# Designing a minibinder against a Haladaptatus DUF7344 protein

The target, a DUF7344 domain-containing protein from Haladaptatus (possibly one domain of it): MFGRLFGRQPVSSPIHLSRDELFNLCRVERRRHAITIMADVEDVIPMRTLVDEVTSREFGPDWTTNQRTTVYTTFYQQHVSILDDADVLSAPDGPSGSLYPEANAEPLAELLSFIETISD

The starting binder, 68 residues long: LSEKDENALRILADNPEYLEAFLDIIRDRLAATTTTTTTTTTTTTTTTLDEAIDKLIAYLKDYFGDDW

The two are predicted to dock like this:
């Protein structure tokens, strides 16, 4: 079993993106980090916590306030809505509120992990 | 092969149109990795799209192999 839904239904829609949507979503390193993080979220993550984790992955544990502010701004302005549109997360309270993982987070994170395996 | 890698292979098998996007992401990642290491233009810095494709084919054979 693939650890999703069962039965004759091939998959309960692990990904509903066109080829072009997948590429545009995943071509940005910052969004790739967010996808990986959202796949590990069980219930909810505050957007500020997501930003902190992405900043750490992009710039390392010694990131600066300036680096964090840049990441926060891009998530507030762009990335949260892009990820919401791609069903990676939902932001019912707005881009700076609580973020909930959605159906595409896990399968996309698995693809991205495999990319690292092949590329290394 | 890890469990996550097996899941990725299944996703690509179920959605063959993603293969091209997957390879394009790999190409972009490899290009970023190799920009600073070519002081003498060694051929080894081209873990190229060709090598990534070969690894992908090897993983598919190993996963789907003769056993399925």
């Amino acid at each position: 079993m693939f650890g999703r839904l069962f039965g004759r239904q091939p998959v309960s829609s692990p990904i509903h993106l066109s080829r072009d949507e997948l590429f545009n979503l995943c071509r940005v390193e910052r969004r790739r980090h967010a996808i990986t993080i959202m796949a590990d979220v069980e219930d909810v993550i505050p957007m500020r916590t997501l930003v902190d984790e992405v900043t750490s992955r992009e710039f390392g544990p010694d990131w600066t306030t300036n680096q964090r502010t840049t990441v926060y701004t891009t998530f507030y302005q762009q990335h949260v809505s892009i990820l919401d549109d791609a069903d990676v997360l939902s932001a019912p309270d707005g881009p700076s509120g609580s973020l909930y993982p959605e159906a595409n987070a896990e399968p996309l994170a698995e693809l991205l992990s495999f990319i690292e395996t092949i590329s290394d | 092969l890890s469990e996550k890698d097996e899941n990725a292979l299944r996703i690509l098998a179920d959605n063959p149109e993603y293969l091209e996007a997957f390879l394009d992401i790999i190409r972009d990642r490899l290009a970023a990795t190799t920009t600073t290491t070519t002081t003498t233009t060694t051929t080894t810095t081209t873990t190229t799209l060709d090598e990534a494709i070969d690894k992908l084919i090897a993983y598919l054979k190993d996963y789907f192999g003769d056993d399925w």

## The site

The binder's three helices meet a largely helical surface. Target Leu111, Phe114, Ile115 and Ile118 form a hydrophobic face, adjoined by Leu22, Phe23 and Cys26. Around it lie target Arg19, Arg27, Arg32 and Glu110, and a loop carrying Ile15 and Leu17.

Every structure and binding outcome here is a computational prediction, not a measurement. Each variant is built on, and compared with, the best design so far, called the baseline.

## Helix 2 and the hydrophobic face

The short version for Lys4→Arg + Phe22→Ile + Leu30→Gln: better predicted binding. In helix 1, Arg4 still lies against target Glu110 and adds a salt bridge to Asp40. In helix 2, Ile22 keeps target Ile115 but gives up Leu111, Phe114 and Ile118, while Gln30 lets go of Ser119. Binder Leu12 now reaches target Phe114, and binder Asp28 pairs with target Arg27. The smaller residue at 22 may let the helices settle differently, though no replacement is isolated. All three enter the baseline.

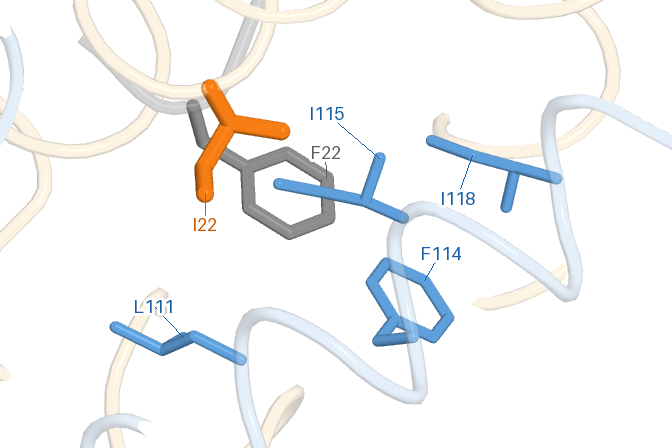
Phe22→Ile near target Leu111, Phe114, Ile115 and Ile118, with the old side chain gray, the new one orange and target residues blue. Dashes in these pictures mark polar contacts in a single prediction; the text counts only contacts that most of the models share.

If Arg29→Met + Ala52→Ile + Tyr59→His is introduced, binding is predicted to stay about the same. Met29 trades a salt bridge with target Glu116 for contact with Ile115, and removes a positive charge beside Arg32. In helix 3, Ile52 rests on target Ile118 and Ser119, where alanine only grazed Ile118. His59 keeps target Phe114 but loses Thr117 and Ile118, and the Arg4 salt bridge disappears. Gains and losses may cancel, and the baseline stands.

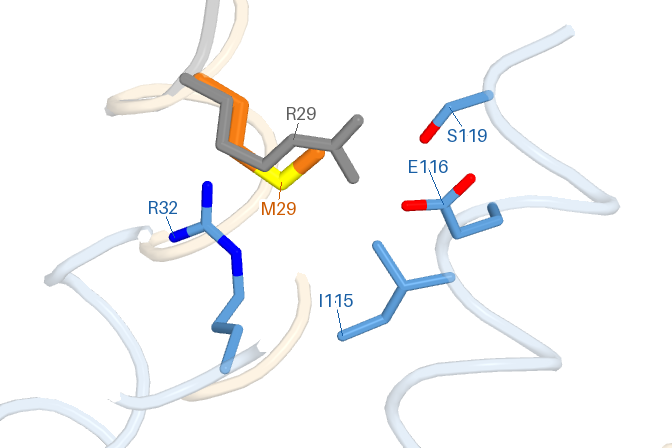
Arg29→Met beside target Arg32, Ile115 and Glu116.

The Glu17→Asp + Arg29→Glu + Tyr59→His variant is predicted to bind less strongly and is dropped. It yields no reliable model of the complex, so its contacts are unknown. Glu29 could be repelled by target Glu116, arginine's former partner, but the shorter acid near target Arg19 or the smaller ring at 59 could also contribute.

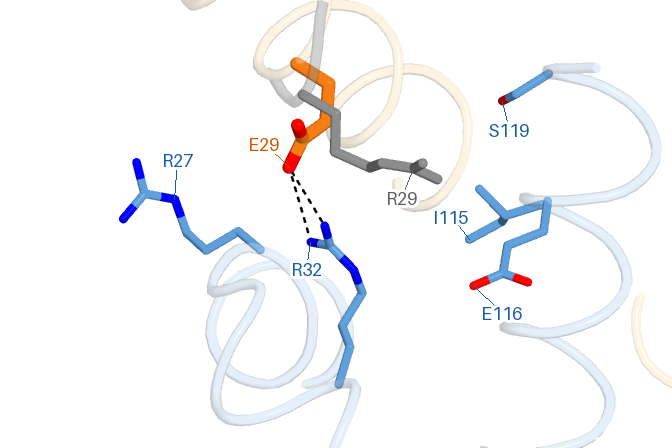
Arg29→Glu near target Arg27, Arg32 and Glu116.

Computationally, Glu20→Tyr + Ile25→Met + Arg29→Trp compares unfavorably with the baseline. Tyr20 touches target Arg19 without glutamate's salt bridge, although binder Asp24 forms one instead. Met25 keeps target Phe23, Cys26 and Ile115. Trp29 reaches target Ile115 but gives up Glu116, and binder Asp28 separates from target Arg27. The added bulk may not repay the lost charge pairs, and nothing is kept.

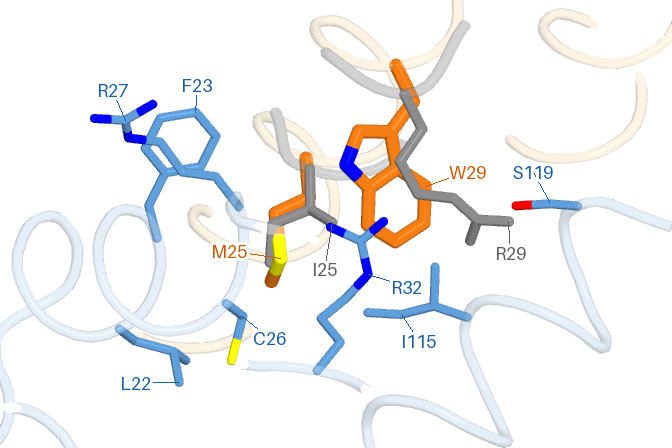
Ile25→Met and Arg29→Trp among target Phe23, Cys26, Arg32 and Ile115.

## Helix 1 and the neighboring contacts

If Arg4→Asp + Ile11→Ala + Lys55→Arg is made, binding is predicted to be far poorer. No dependable pose emerges, and the variant is discarded. In the baseline, Arg4 sits by target Asp40 and Glu110, which would plausibly repel an aspartate. Alanine would also cover less of target Pro107 and Leu111 than Ile11 does. Arg55 retains the charge of the lysine beside target Ile118.

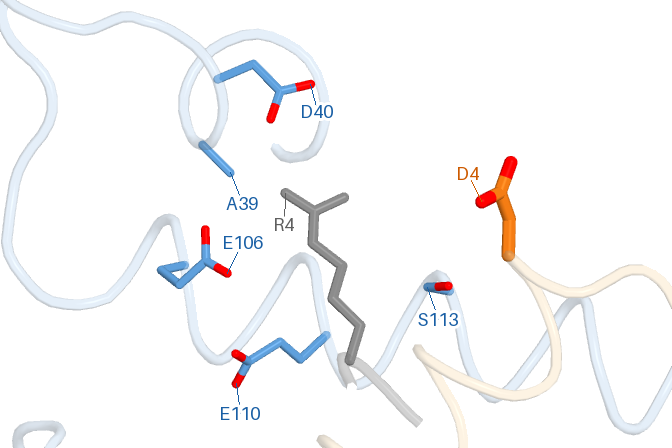
Arg4→Asp, overlaid on the earlier pose, near target Asp40 and Glu110.

The short version for Arg4→Asp + Asp5→Arg + Ile11→Phe: much worse predicted binding. Again the binder cannot be placed with confidence, and the baseline stays. Asp4 is the shared suspect, but both variants also replace Ile11, and this one removes Asp5, which hydrogen-bonds to target Thr117. Charge repulsion is therefore a reasonable explanation that remains unproven.

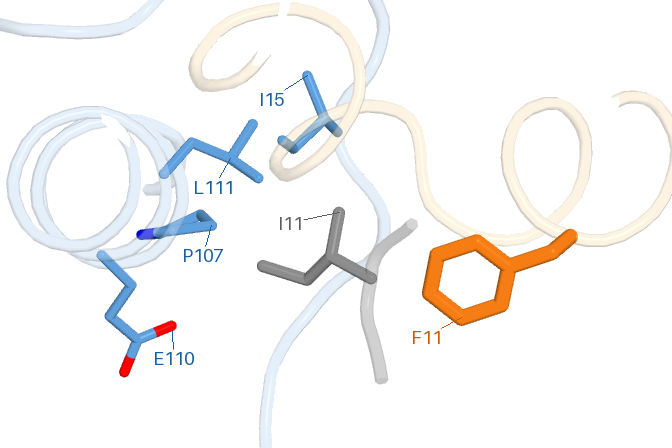
Ile11→Phe, overlaid on the earlier pose, near target Pro107 and Leu111.

If Glu17→Tyr + Ile22→Phe + Ile26→Val is introduced, binding is expected to weaken greatly. The variant has no trustworthy pose and is set aside. Tyr17 removes an acid beside target Arg19, and Val26 shortens a side chain resting on target Ile115 and Ile118. Phe22 is accommodated in the starting design, so any trouble it causes probably depends on its neighbors.

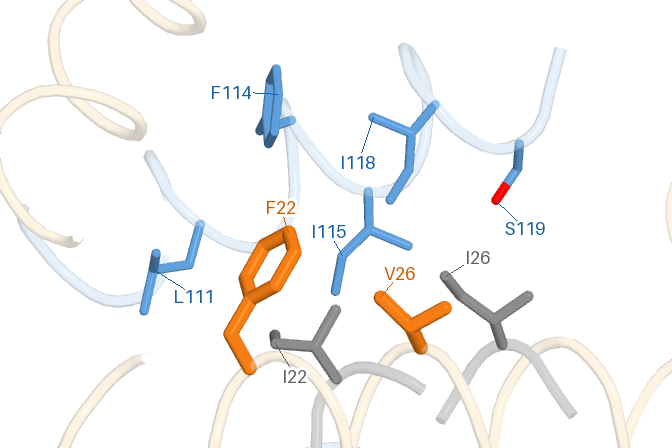
Ile22→Phe and Ile26→Val near target Phe114, Ile115 and Ile118.

The Leu9→Ile + Ile11→Leu + Asp24→Val variant is predicted to bind more weakly and is not kept. Ile9 and Val24 retain target Phe114 and Phe23, respectively. Leu11 keeps target Leu111 but exchanges Pro107 for Pro14 and Ile15. Despite some new contacts elsewhere, binder Arg4 loses target Asp40, Ala21 loses target Leu22, and Ile25 loses target Ile115. Even a change in branching may shift how the helices sit.

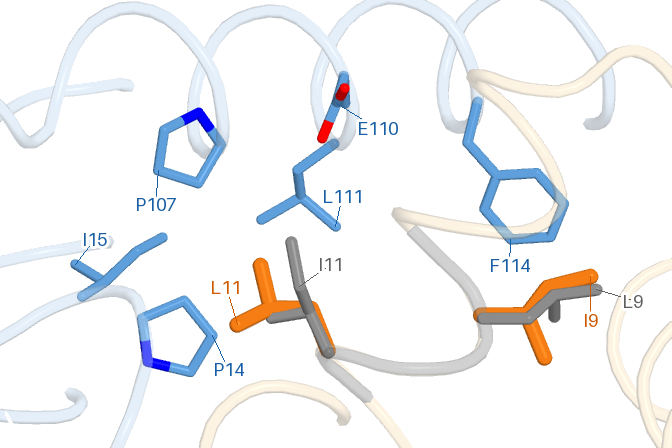
Ile11→Leu and Leu9→Ile near target Pro14, Ile15, Pro107, Leu111 and Phe114.

In the computed comparison, Asp5→Glu + Ile26→Leu + Ala52→Phe falls behind the baseline, which stays. Glu5 remains on target Phe114 but loses the hydrogen bond to Thr117. Leu26 keeps target Ile115 without Ile118, which Phe52 now touches. Binder Ile25 again parts from target Ile115, suggesting a looser fit on the hydrophobic face.

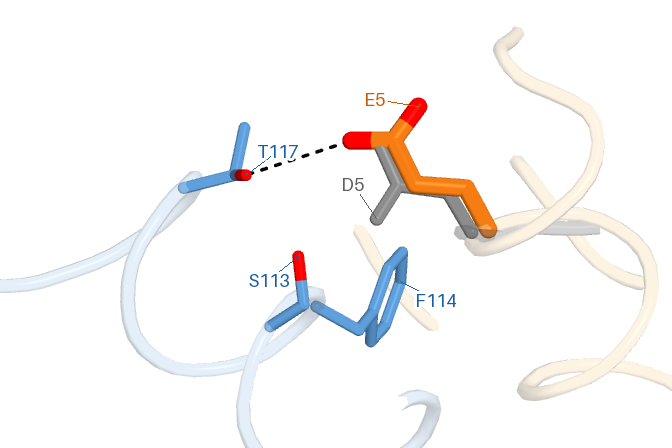
Asp5→Glu beside target Phe114 and Thr117.

## The rim of the interface

If Asp28→His + Arg29→Met + Thr43→Ala is made, binding is expected to be comparable. His28 replaces the salt bridge to target Arg27 with packing against Arg27 and Phe23. Met29 again swaps target Glu116 for Ile115, and position 43 has no lasting target contact either way. Packing seems to offset the lost charge pairs, and the baseline is unchanged.

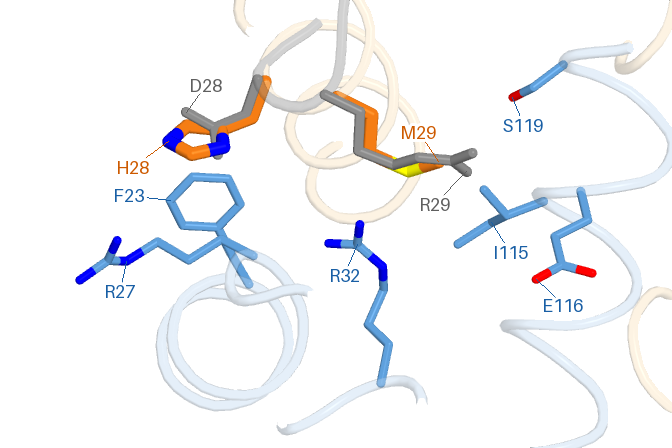
Arg29→Met and Asp28→His near target Phe23, Arg27, Arg32 and Ile115.

The short version for Tyr18→His + Glu51→Arg + Ala52→Ile: stronger predicted binding. Tyr18 hydrogen-bonds to the backbone of target Leu17, whereas His18 bonds to the backbones of both Ile15 and Leu17 while still touching Leu22. The compact polar ring may suit this loop better. Ile52 covers target Ile118 and Ser119, Arg51 makes no steady contact, and binder Asp24 pairs with target Arg19. Credit cannot be divided, and all three join the baseline.

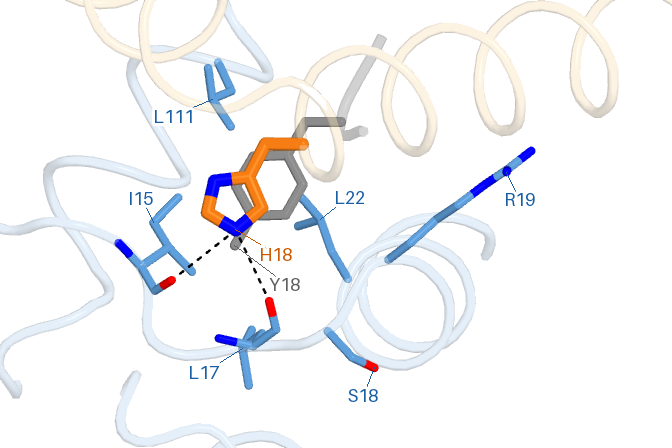
Tyr18→His beside target Ile15, Leu17 and Leu22.

If Ile25→Leu + Asp28→His + Lys55→Arg is introduced, predicted binding barely moves. Leu25 exchanges target Phe23 for Arg27 while holding Cys26 and Ile115. Arg55 adds a hydrogen bond to the backbone of target Ile118, but His28 forfeits the salt bridge to target Arg27. These effects may balance, and the variant is not adopted.

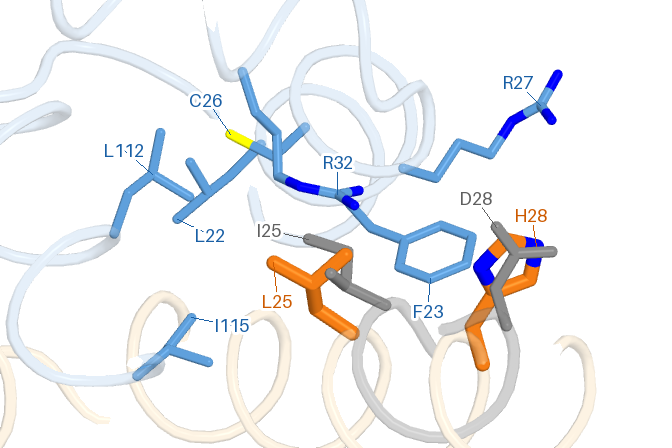
Ile25→Leu and Asp28→His near target Phe23, Cys26, Arg27 and Ile115.

The Asp14→Glu + Arg29→Met + Arg51→Glu variant is expected to bind less well and is dropped. Here Met29 touches only target Arg32, giving up Glu116 without gaining Ile115, and binder Ile25 loses Ile115 too. Positions 14 and 51 make no steady target contact, so the contacts do not explain what part they play.

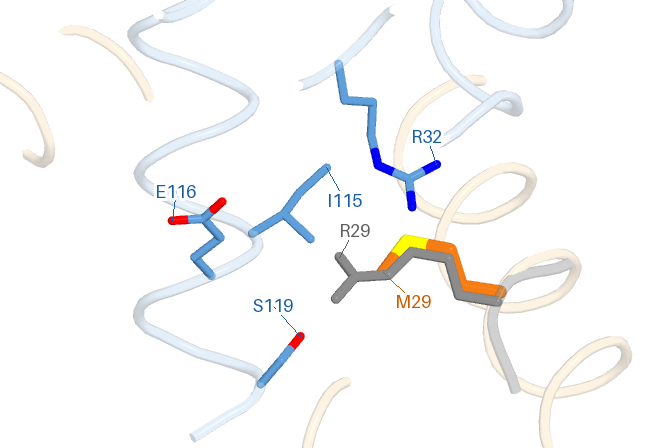
Arg29→Met near target Arg32, Ile115 and Glu116.

Computationally, Ile25→Leu + Arg29→Met + Lys55→Arg compares favorably with the baseline and replaces it. Leu25 and Met29 both reach target Ile115, Arg55 bonds to the backbone of target Ile118, and binder Asn15 and His18 pick up target Ser13. Unlike the earlier Leu25 and Arg55 variant, this one keeps Asp28 and removes the positive charge beside target Arg32. Met29 gives no net gain in its other combinations, so its value appears to depend on context.

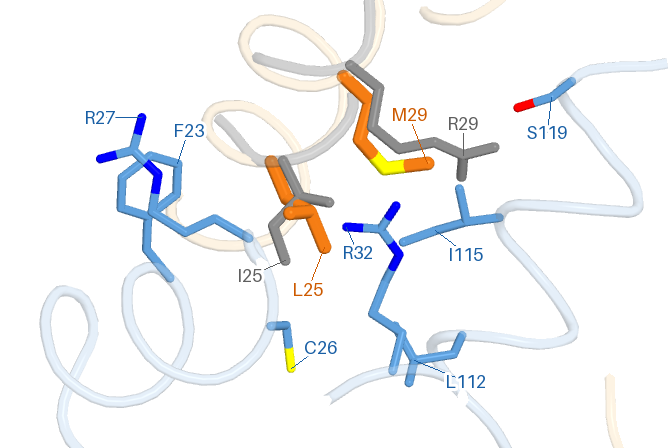
Ile25→Leu and Arg29→Met among target Cys26, Arg27, Arg32 and Ile115.

## The ends of helix 2 and the face of helix 3

If Ala13→Gly + Glu17→Gly + Glu20→Asn is made, binding is predicted to be better. Gly13, like alanine, has no steady target contact. Gly17 only brushes target Arg19, losing a hydrogen bond to its backbone, and Asn20 touches Arg19 without a salt bridge. Binder Leu56 gains target Ile118, while contacts with target Ser13 and Pro14 vanish. These changes do not explain the improvement, though glycines might ease the turn between helices 1 and 2. All three are carried forward.

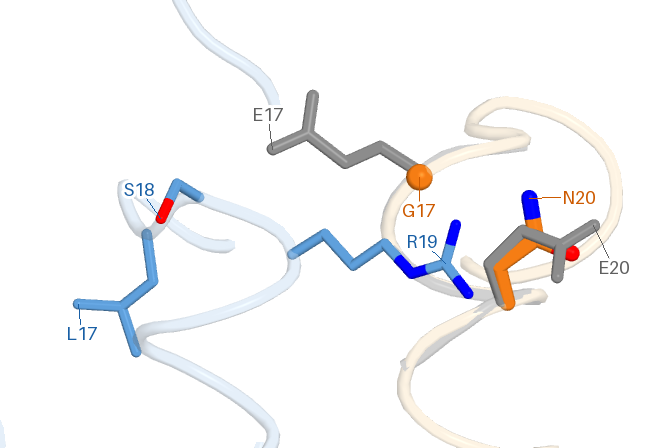
Glu17→Gly and Glu20→Asn near target Ser18 and Arg19.

The short version for Ile22→Leu + Asp28→His + Lys61→Arg: no predicted change. Leu22 keeps target Ile115 but loses Leu111. His28 trades the salt bridge with target Arg27 for packing and a hydrogen bond to its backbone, and binder Asp5 bonds to target Thr117. Position 61 has no stable target contact. The exchanges appear even, and the baseline remains.

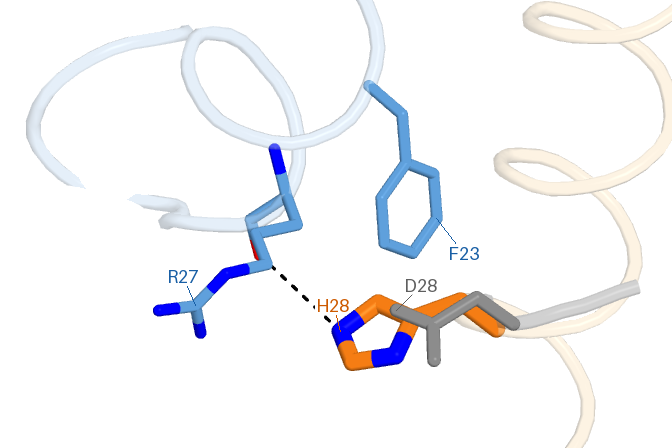
Asp28→His beside target Phe23 and Arg27.

If Asn20→Glu + Asp28→His + Thr47→Arg is introduced, binding is expected to remain similar. Glu20 restores a salt bridge to target Arg19, His28 again substitutes a backbone hydrogen bond for the charge pair with target Arg27, and Arg47 makes no persistent contact. Shifting salt bridges around this rim seems to achieve little, and nothing is adopted.

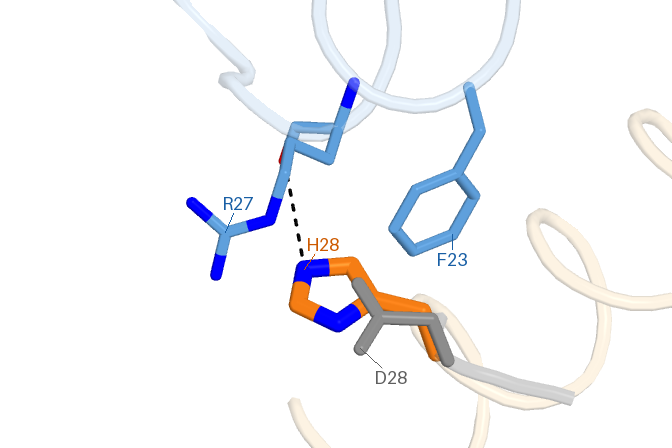
Asp28→His near target Phe23 and Arg27.

The Leu9→Pro + Arg55→Tyr + Tyr59→Phe variant is predicted to bind far less strongly and is discarded. No credible pose is found. Proline could disrupt helix 1 where Leu9 meets target Phe114, and tyrosine is unlikely to reproduce the hydrogen bonds from Arg55 to the backbones of target Thr117 and Ile118. Phe59 removes only a hydroxyl, but its effect is not isolated.

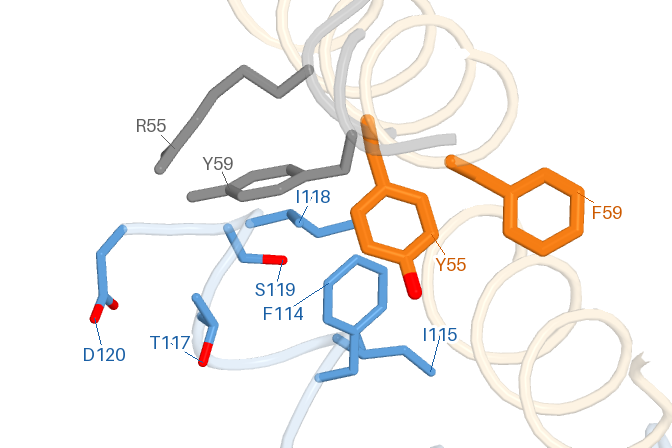
Arg55→Tyr and Tyr59→Phe, overlaid on the earlier pose, near target Phe114, Thr117 and Ile118.

## What the target wants

The best design is the baseline completed by Ala13→Gly + Glu17→Gly + Glu20→Asn. It has a confidently modelled interface and is predicted to bind far better than the starting binder.

Its sequence: LSERDENALRILGDNPGHLNAILDLIRDMQAATTTTTTTTTTTTTTTTLDRIIDRLIAYLKDYFGDDW

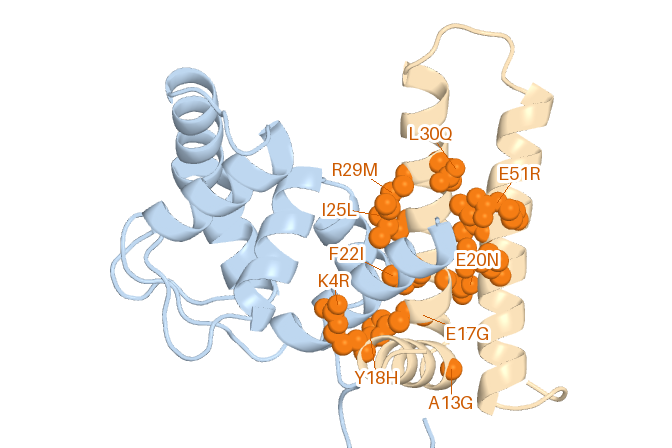
The final complex, with the target pale blue, the binder pale orange and side chains that differ from the start as orange spheres.

The predictions favor nonpolar coverage of the target's hydrophobic face. Binder Ala8, Leu9, Ile11 and Leu12 cover target Leu111 and Phe114. Binder Ile22, Leu25, Ile26 and Met29 surround target Ile115, and Ile52, Leu56 and Tyr59 meet target Ile118.

At the rim, they favor binder His18 and Arg55 for hydrogen bonds to the target backbone, Arg4 beside target Glu110, and a short Asp5 by target Phe114. Binder Asp24 and Asp28 pair with target Arg19 and Arg27, although histidine appears tolerated at 28, and position 20 need not be charged. Glycines at 13 and 17 belong to the favored design for reasons the contacts leave open.

Because replacements come in groups, the cautions are inferences. The predictions argue against an acid at binder position 4, glutamate or tryptophan at 29, proline within helix 1, replacing Ile11, and combinations that pull position 25 away from target Ile115.